# Side-chain swaps at an antibody interface with a methyltransferase DNA-binding domain

An arginine projects from a helix of the target and meets an aromatic ring and acidic side chains on the antibody's light chain. The target is a bacterial 6-O-methylguanine DNA methyltransferase DNA-binding domain protein, and the binder is an antibody Fv.

Target sequence: MKNKKDNIFEEIYKIVKKIPCGKVATYGQIAIMIGNPRLSRVVGYAMSSCPYKDVPCHRVVNRFGELAKTFGENGSEEQKIRLENEEVYVEESGCVDLKEYIWNGK

Starting design: VH: EVQLVQSGAEVKKPGESLKISCKGSGYTFAHYWIGWVRQMPGKGLEWMGIIDADDGDIRYSPSFQGQVTISADKSITTAYLQWSSLKASDTAMYYCARLNQPENDMYWGQGTLVTVSS VL: DIVMTQTPLSSPVTLGQPASISCRSSQSLDENYGFIFLSWLQQRPGQPPRLLIYDLSSRFSGVPDRFSGSGAGTDFTLKISRVEAEDVGVYYCMQDTHDPYTFGGGTKVEIK

This is the structural model for those sequences.
């Protein structure tokens, strides 16, 4: 029997894999896509715990476009570098402009 | 640094109105929920309600629904708690707190003591 | 509303000795795929509360590692491995799994 955490994380990673390079998604958007809008905090834990290099967890931000303080070893700076390498601009505020970069879910 | 600074202590009589404030600084006010907590003398903590400082969405605890009004003005980074008609049983310490973020940050105001006596 | 029941109501402890505080919820908090949204707060005398532990066992920034949280289902525990003078105060558990959020009744830790 698989752990309950393992089951939901794998569903989350399947969705996160679909986020295109150069786009971002919000924790809430992903929670809605797995069918439960209350799971945004669980999505956050899945991003910080991700063991897979091929899952683009750096492309997930909050509803204001803010980067995670606890991303990787270097926090939001590591996430910023990875986003900027994909031509996603991180503003001085530490935010991505969701009007420009939000993934449409398809 | 994140700070929540509350308005000063109040001494009131039953039936009077009151509006107390909680001013946030050192962070983007609109990005966080603000909650209000009551602590009656010698008692524990009770959630009164929470407000989304961005759009004003409010979630009252049931026992406080209709008893108080929670509001926020993001243009001056301030949340409010108000009574239209105070009762002696409203005598308590009232705290505001910044909450409900993915990083689970929580910061508290210094408290506002409200005393309601005839 | 979820009722949070704390025991003991008062915990006198000798400096340097451990303290253990129990919190029980009126229904299970295990409803988020093994995540438990339960927090522990400390209120020192004359001060506002402050966060110690969130989401069952995660220490908030700046909280010493002598504080640890654990539990499952309806039963949760805060442990202080070696009580220091600055640890005097009232400790509250809090659940934010279900609306409305609710606190436990508090446990006073004091030096004997």
């Amino acid at each position: 029997m698989k752990n309950k955490k393992d089951n939901i994380f794998e569903e989350i990673y399947k969705i996160v894999k679909k986020i295109p390079c150069g786009k971002v998604a919000t924790y809430g958007q992903i929670a809605i896509m797995i069918g439960n809008p209350r799971l945004s905090r669980v999505v956050g834990y899945a991003m910080s715990s991700c063991p897979y290099k091929d899952v683009p967890c750096h492309r997930v931000v909050n509803r204001f476009g803010e980067l995670a303080k606890t991303f990787g070893e270097n926090g939001s700076e590591e996430q910023k570098i990875r986003l900027e390498n994909e031509e996603v601009y991180v503003e001085e505020s530490g935010c991505v402009d969701l009007k420009e970069y939000i993934w449409n879910g398809k | 640094e994140v700070q929540l600074v509350q308005s000063g202590a109040e001494v009131k009589k039953p039936g009077e109105s009151l509006k107390i404030s909680c001013k946030g600084s050192g962070y983007t006010f609109a990005h966080y929920w603000i909650g209000w907590v009551r602590q009656m003398p010698g008692k524990g903590l009770e959630w009164m309600g929470i407000i989304d400082a961005d759009d004003g969405d409010i979630r009252y605890s049931p026992s406080f629904q209709g008893q108080v009004t929670i509001s926020a003005d993001k243009s001056i980074t301030t949340a409010y708690l108000q009574w239209s008609s105070l009762k002696a049983s409203d005598t308590a310490m009232y705290y505001c707190a910044r909450l409900n973020q993915p990083e689970n940050d929580m910061y508290w105001g210094q408290g506002t003591l409200v005393t309601v006596s005839s | 509303d979820i009722v949070m029941t704390q025991t003991p109501l008062s915990s006198p402890v000798t400096l340097g000795q451990p303290a253990s505080i129990s919190c029980r919820s009126s229904q299970s908090l295990d409803e988020n795929y093994g995540f438990i949204f339960l927090s522990w707060l400390q209120q020192r005398p004359g001060q506002p509360p402050r966060l110690l532990i969130y989401d069952l066992s995660s220490r908030f920034s700046g909280v010493p590692d002598r504080f640890s949280g654990s539990g499952a289902g309806t039963d949760f525990t805060l442990k202080i491995s070696r009580v220091e003078a600055e640890d005097v105060g009232v400790y509250y558990c809090m659940q934010d799994t279900h609306d409305p959020y609710t606190f436990g009744g508090g446990t006073k830790v004091e030096i004997k």

All structures are predicted, and each effect reported here is computed from the modelled interface rather than measured. Numbering runs sequentially along each chain. Binder residues are labelled heavy or light, and all others belong to the target. Each mutant is made from, and compared with, the baseline, meaning the best design up to that point.

## Light-chain loops along the target helices

The first mutant carries light S58N in CDR-L2, where the serine only grazes target Tyr45. Provided this swap is present, the binder's hold is predicted to tighten. The asparagine forms a hydrogen bond with Tyr45, probably because its amide reaches farther than the serine hydroxyl. This mutant becomes the baseline.

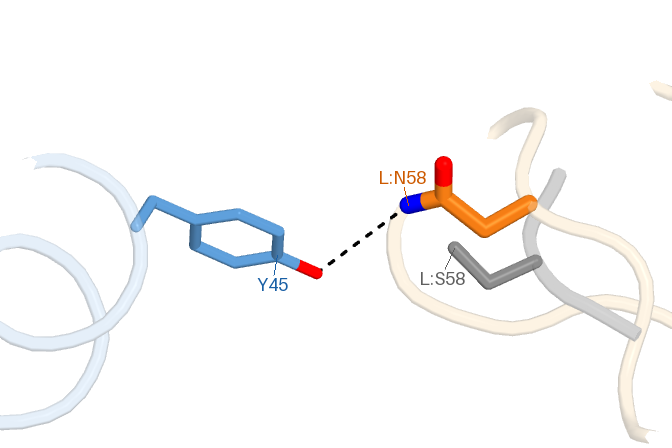
Light S58N beside target Tyr45, with the old side chain in gray, the new one in orange and the target in blue. Each close-up shows one of several predicted models, with close polar atoms joined by dashes; the text counts only contacts that most of the models share.

The next mutant pairs heavy W33Y with light N32L. The tryptophan, in CDR-H1, brushes target Arg63, and the asparagine, in CDR-L1, brushes Leu39 and Val42. The prediction classes the pair as affinity-enhancing. Heavy Tyr33 stays at the fringe of Arg63, while light Leu32 packs against Arg38 and Leu39, and light Tyr33 loses a backbone hydrogen bond to Lys5. The added nonpolar contact may explain the gain, but neither swap is tested alone. Both enter the baseline.

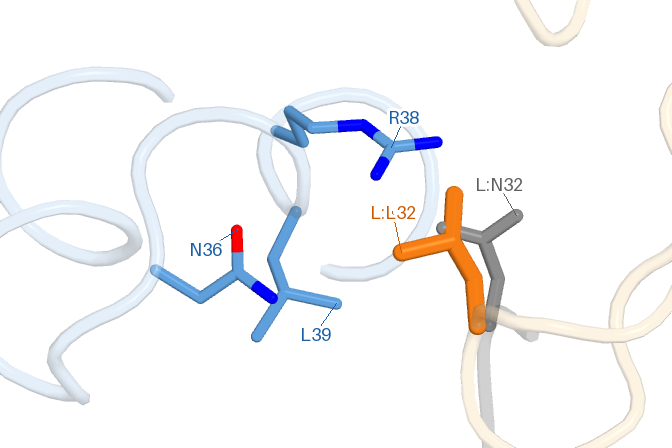
Light N32L with target Asn36, Arg38 and Leu39.

Light L32F, Y33V and F35Y together alter CDR-L1. The leucine rests on target Arg38 and Leu39, the tyrosine on Ile8 and Leu39, and the phenylalanine among Lys5, Phe9, Val42 and Tyr45. Predicted binding after these swaps is reduced. Each position keeps its partners and light Val33 adds Lys4, so the contacts do not explain the decline. The baseline stands.

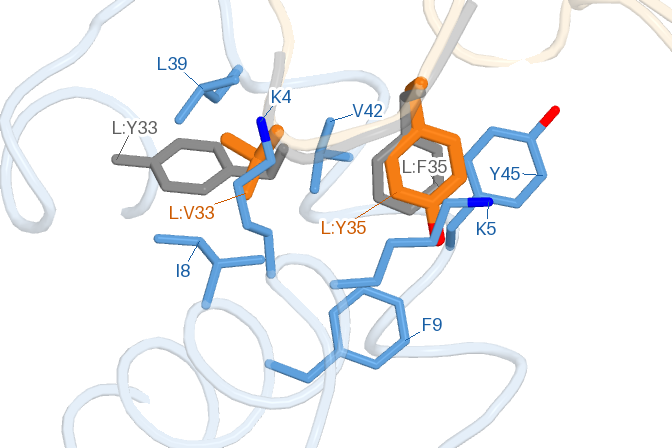
Light F35Y and Y33V with target Lys4, Lys5, Ile8, Phe9, Leu39, Val42 and Tyr45.

## Charged contacts and their aromatic neighbours

Heavy Y32K replaces a CDR-H1 tyrosine that hydrogen-bonds to target Lys69. With it, light D55I replaces a CDR-L2 aspartate that forms a salt bridge with Arg41 and both touches and hydrogen-bonds to Tyr45. The mutant is computed to be strongly affinity-reducing and is set aside. The binder can no longer be placed reliably on the target, so its new contacts are unknown. Removing an acid near Arg41 and adding a positive charge near Lys69 could each be unfavorable.

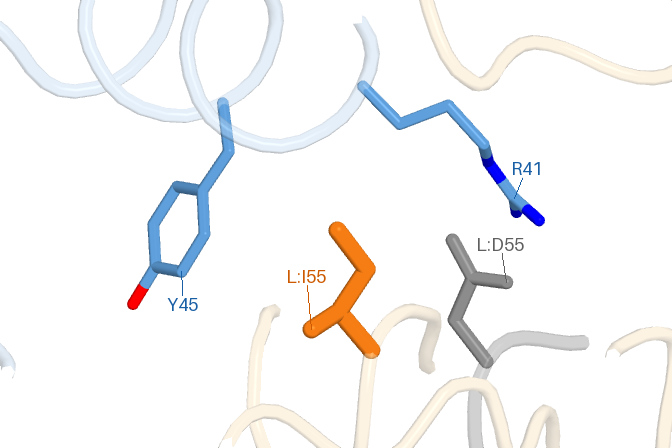
Light D55I with target Arg41 and Tyr45.

Another mutant combines heavy D52E with light Y33F and F37I. The CDR-H2 aspartate forms a salt bridge with target Arg63, the tyrosine lies against Ile8 and Leu39, and the CDR-L1 phenylalanine lies against Arg41. With these swaps present, the hold on the target is expected to loosen greatly. The salt bridge and packing partners all persist, leaving the loss unexplained. A longer acid or the missing ring beside Arg41 may fit less well, but no single swap can be blamed. None is kept.

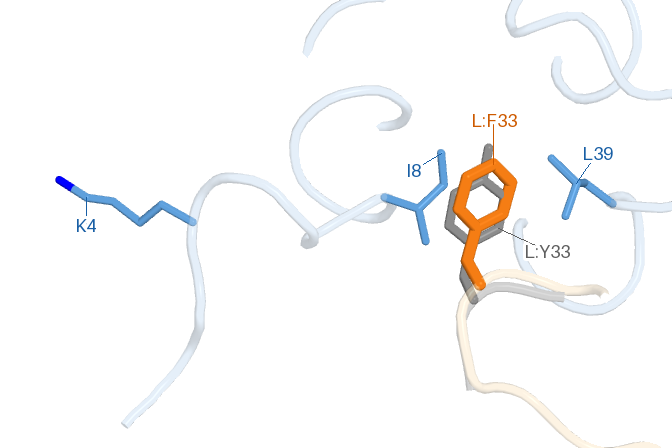
Light Y33F with target Lys4, Ile8 and Leu39.

Light Y33F next accompanies light G34Q. The tyrosine contacts target Ile8 and Leu39, and the adjacent glycine scarcely reaches Lys4 and Lys5. The predicted class is affinity-reducing. The phenylalanine retains the tyrosine's partners, and the glutamine settles against Lys4. The cost may lie in the lost hydroxyl or in the backbone freedom that glycine gives a loop, though the contacts establish neither. The baseline is retained.

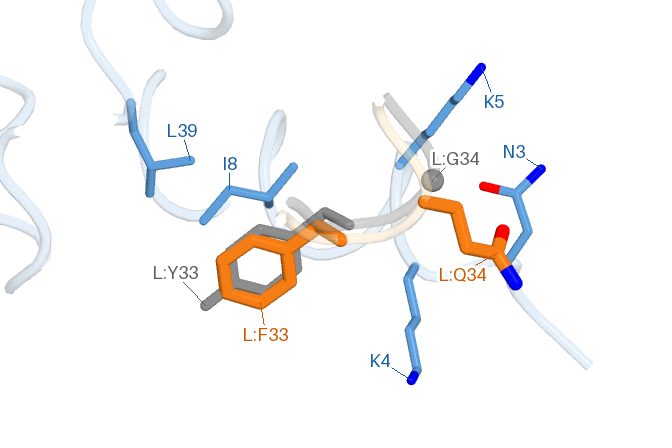
Light Y33F and G34Q with target Asn3, Lys4, Lys5, Ile8 and Leu39.

Heavy Q101D changes a CDR-H3 glutamine that has no lasting contact with the target. Modelled binding after this swap is about the same. The aspartate nevertheless gains a hydrogen bond to Ser40 and a salt bridge to Arg41. The cost of stripping water from another carboxylate may offset these bonds, particularly as light Asp55 and light Asp96 already pair with that arginine. The swap is not carried forward.

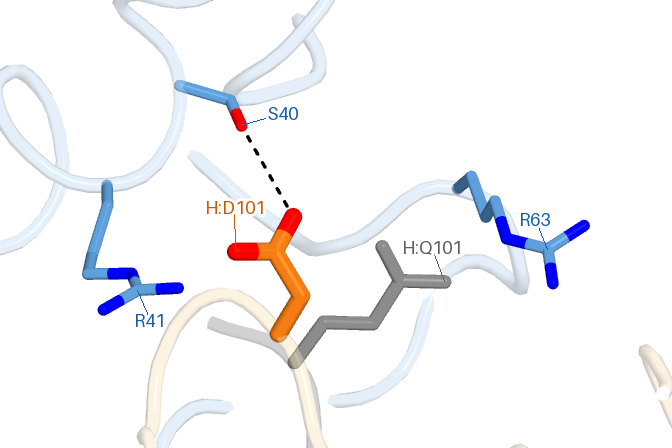
Heavy Q101D with target Ser40, Arg41 and Arg63.

## CDR-L1 and CDR-H3

Light L32E puts an acid in place of the leucine that packs against target Arg38 and Leu39. With glutamate there, the predicted hold loosens sharply. The packing gives way to a backbone hydrogen bond with Lys4. Elsewhere, heavy Asn104 stops packing against Arg41, and light Thr97 loses its backbone hydrogen bond with Arg38. A carboxylate appears poorly suited to the nonpolar surface of Leu39, and it forms no salt bridge with Arg38 in return. The mutant is dropped.

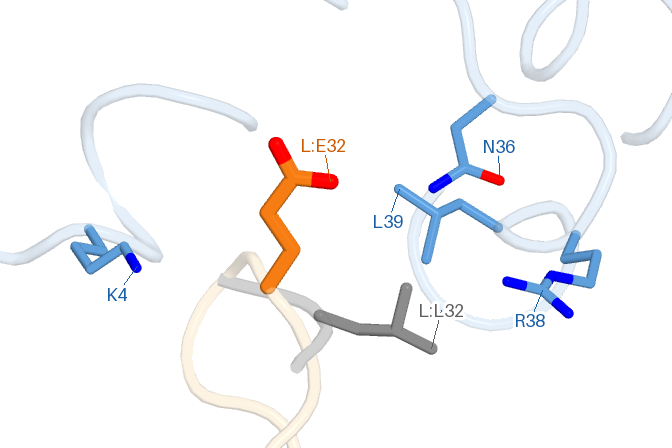
Light L32E with target Lys4, Asn36, Arg38 and Leu39.

Heavy Q101T is combined with light F35W and T97Q. The glutamine has no regular target partner, the phenylalanine sits among Lys5, Phe9, Val42 and Tyr45, and the CDR-L3 threonine makes a backbone hydrogen bond with Arg38. The combination is predicted to be roughly affinity-neutral. Heavy Thr101 remains unengaged, light Trp35 keeps the same neighbours, and light Gln97 only skims Arg38. The patch around Phe9 seems to accept a larger ring, although opposing effects could be cancelling. The baseline does not change.

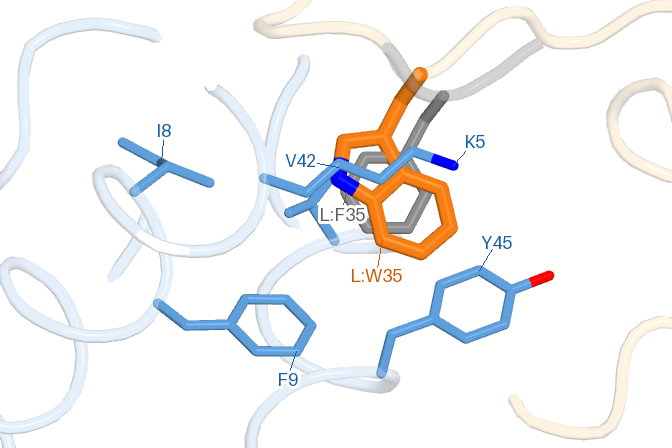
Light F35W with target Lys5, Ile8, Phe9, Val42 and Tyr45.

Light L32V shortens the side chain that rests on target Arg38 and Leu39. Computed binding after the swap is reduced. Valine makes only glancing contact with Leu39 and Val42, which suggests that nonpolar character without leucine's reach is not enough to preserve this packing. The baseline keeps its leucine.

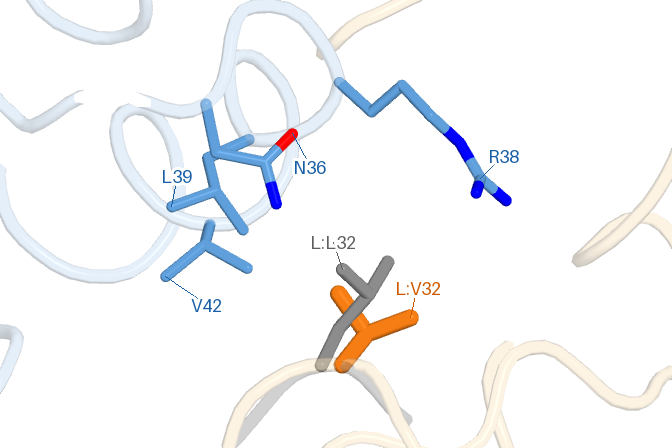
Light L32V with target Asn36, Arg38, Leu39 and Val42.

Heavy A53T and N104F are introduced with light L32N. The CDR-H2 alanine has no stable target contact, the CDR-H3 asparagine touches and hydrogen-bonds to Arg41, and the leucine lies on Arg38 and Leu39. Provided all three swaps are present, the hold is predicted to tighten.

Heavy Phe104 packs against Arg41 without the hydrogen bond, heavy Thr53 finds no consistent partner, and light Asn32 again only brushes Leu39 and Val42. Heavy Glu103 gains packing against Ala68 and hydrogen bonds to the backbone and side chain of Thr70. A ring against the flat guanidinium group of Arg41 may help seat CDR-H3 on this target loop, but the credit cannot be divided among the swaps. The leucine is evidently dispensable in this combination, which becomes the baseline.

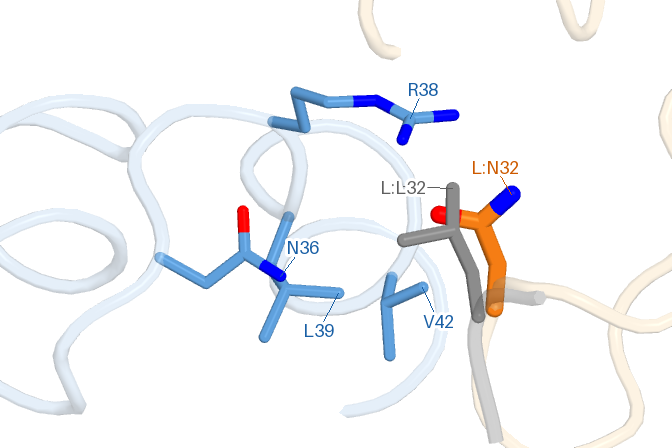
Light L32N with target Asn36, Arg38, Leu39 and Val42.

## Heavy-chain loops and the surface around Tyr45

Heavy Y33Q and P102H replace a tyrosine at the edge of target Arg63 and a CDR-H3 proline that rests on Tyr27. The prediction places this mutant in the affinity-reducing class. The glutamine makes no lasting contact, the histidine meets Tyr27 and Asn62, and heavy Asp54 gains a salt bridge to Arg63. These additions do not account for a decline, which may instead reflect the loss of proline's rigidity or tyrosine's bulk. Neither swap is adopted.

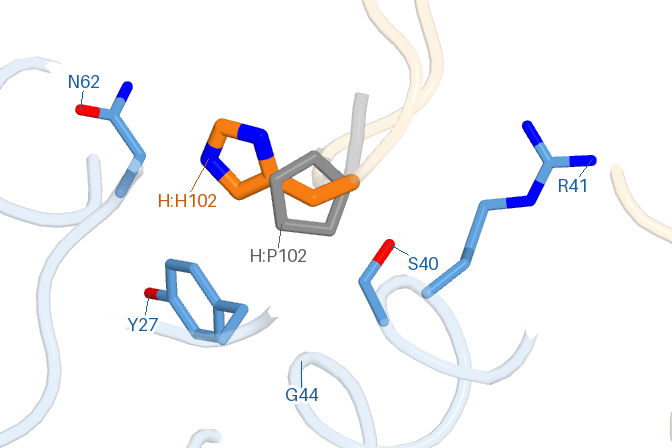
Heavy P102H with target Tyr27, Ser40, Arg41, Gly44 and Asn62.

Heavy H31Y and D54P change residues in CDR-H1 and CDR-H2 that both contact target Phe64. The histidine also touches and hydrogen-bonds to Glu66. Binding after these swaps is expected to fall. Both new residues still meet Phe64, and the tyrosine reaches Glu66 and Cys95, but the hydrogen bond to Glu66 disappears, as does that from heavy Tyr32 to Lys69. The wider packing probably fails to repay those polar losses, and proline may also strain its loop. The baseline stays.

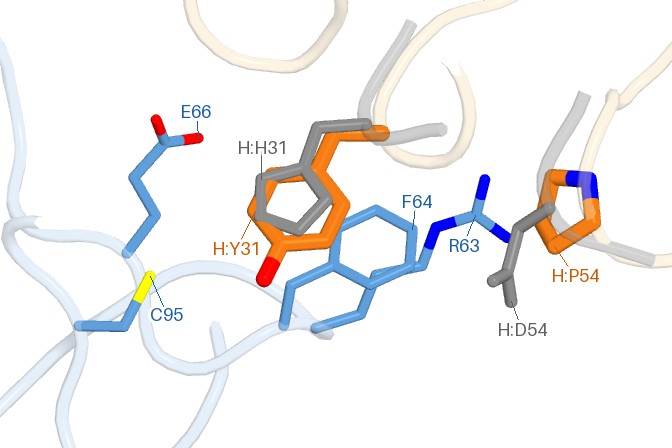
Heavy H31Y and D54P with target Arg63, Phe64, Glu66 and Cys95.

Heavy H31I replaces the same histidine beside target Phe64 and Glu66, while light F35H replaces the ring among Lys5, Phe9, Val42 and Tyr45. With both present, the modelled hold loosens greatly, and no dependable binding arrangement emerges. An isoleucine side chain cannot hydrogen-bond to Glu66, and histidine brings polarity to a largely nonpolar patch, so either swap could contribute. Both are discarded.

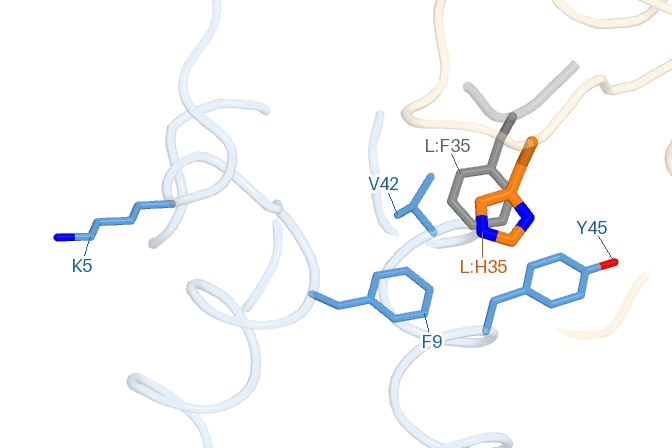
Light F35H with target Lys5, Phe9, Val42 and Tyr45.

Light D55I, now alone, replaces the aspartate that pairs with target Arg41 and hydrogen-bonds to Tyr45. Its predicted classification is strongly affinity-reducing. Isoleucine still lies against Tyr45 and light Phe35 gains contact with Ile8, but the salt bridge and hydrogen bond are gone. Nonpolar packing apparently cannot stand in for the carboxylate, which may also explain much of the earlier loss when this swap accompanies heavy Y32K. The aspartate is kept.

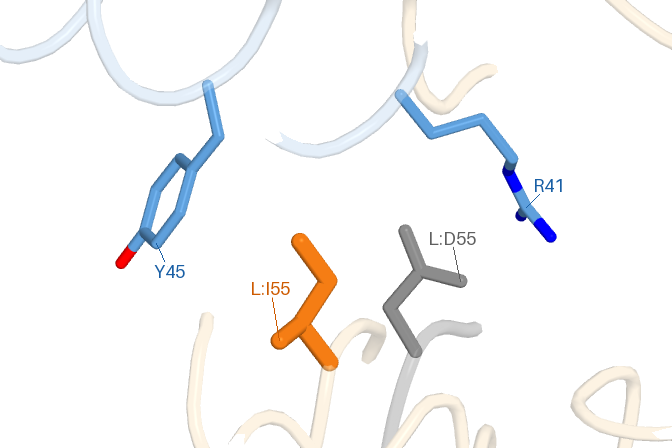
Light D55I with target Arg41 and Tyr45.

## The interface as a whole

The best design overall carries heavy W33Y, A53T and N104F and light S58N, with light position 32 back at its starting asparagine. It is predicted to bind far better than the starting design, and its interface is modelled with confidence.

Final design: VH: EVQLVQSGAEVKKPGESLKISCKGSGYTFAHYYIGWVRQMPGKGLEWMGIIDTDDGDIRYSPSFQGQVTISADKSITTAYLQWSSLKASDTAMYYCARLNQPEFDMYWGQGTLVTVSS VL: DIVMTQTPLSSPVTLGQPASISCRSSQSLDENYGFIFLSWLQQRPGQPPRLLIYDLSNRFSGVPDRFSGSGAGTDFTLKISRVEAEDVGVYYCMQDTHDPYTFGGGTKVEIK

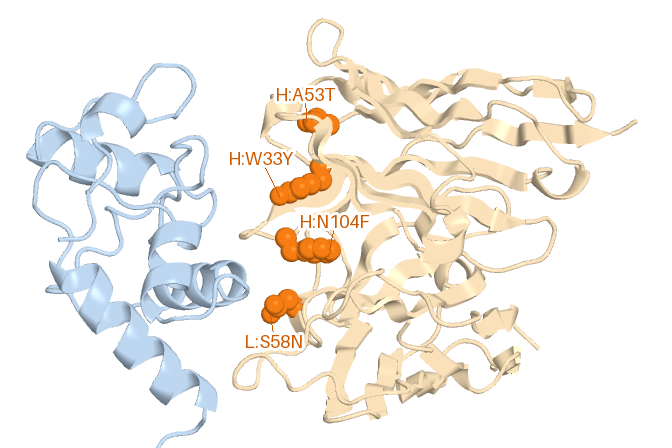
The whole final complex, with the target in pale blue, the binder in pale orange and the side chains that differ from the start as orange spheres.

The predictions favor surrounding target Arg41 with acids at light 55 and 96 and aromatic rings at light 37 and heavy 104. Beside it, Tyr45 is best served by hydrogen bonds from light Asp55 and light Asn58, both supported by single swaps. Along the nonpolar helical surface, the favored residues are tyrosine at light 33 and phenylalanine at light 35, where tryptophan also seems tolerated.

On the heavy chain, the favored arrangement sets heavy His31 against Phe64 and Glu66, heavy Tyr32 against Lys69, heavy Asp52 against Arg63, heavy Asp54 against Phe64, heavy Pro102 against Tyr27, and heavy Glu103 along Ala68 to Thr70. These preferences rest on modelled contacts and combined swaps, so they are less certain.

The predictions argue most clearly against isoleucine in place of the acid at light 55, and against glutamate or, less severely, valine in place of leucine at light 32. More tentatively, they disfavor more polar rings at light 35 and the loss of light Gly34. They favor keeping this polar network and its neighbouring rings intact over simply adding contacts.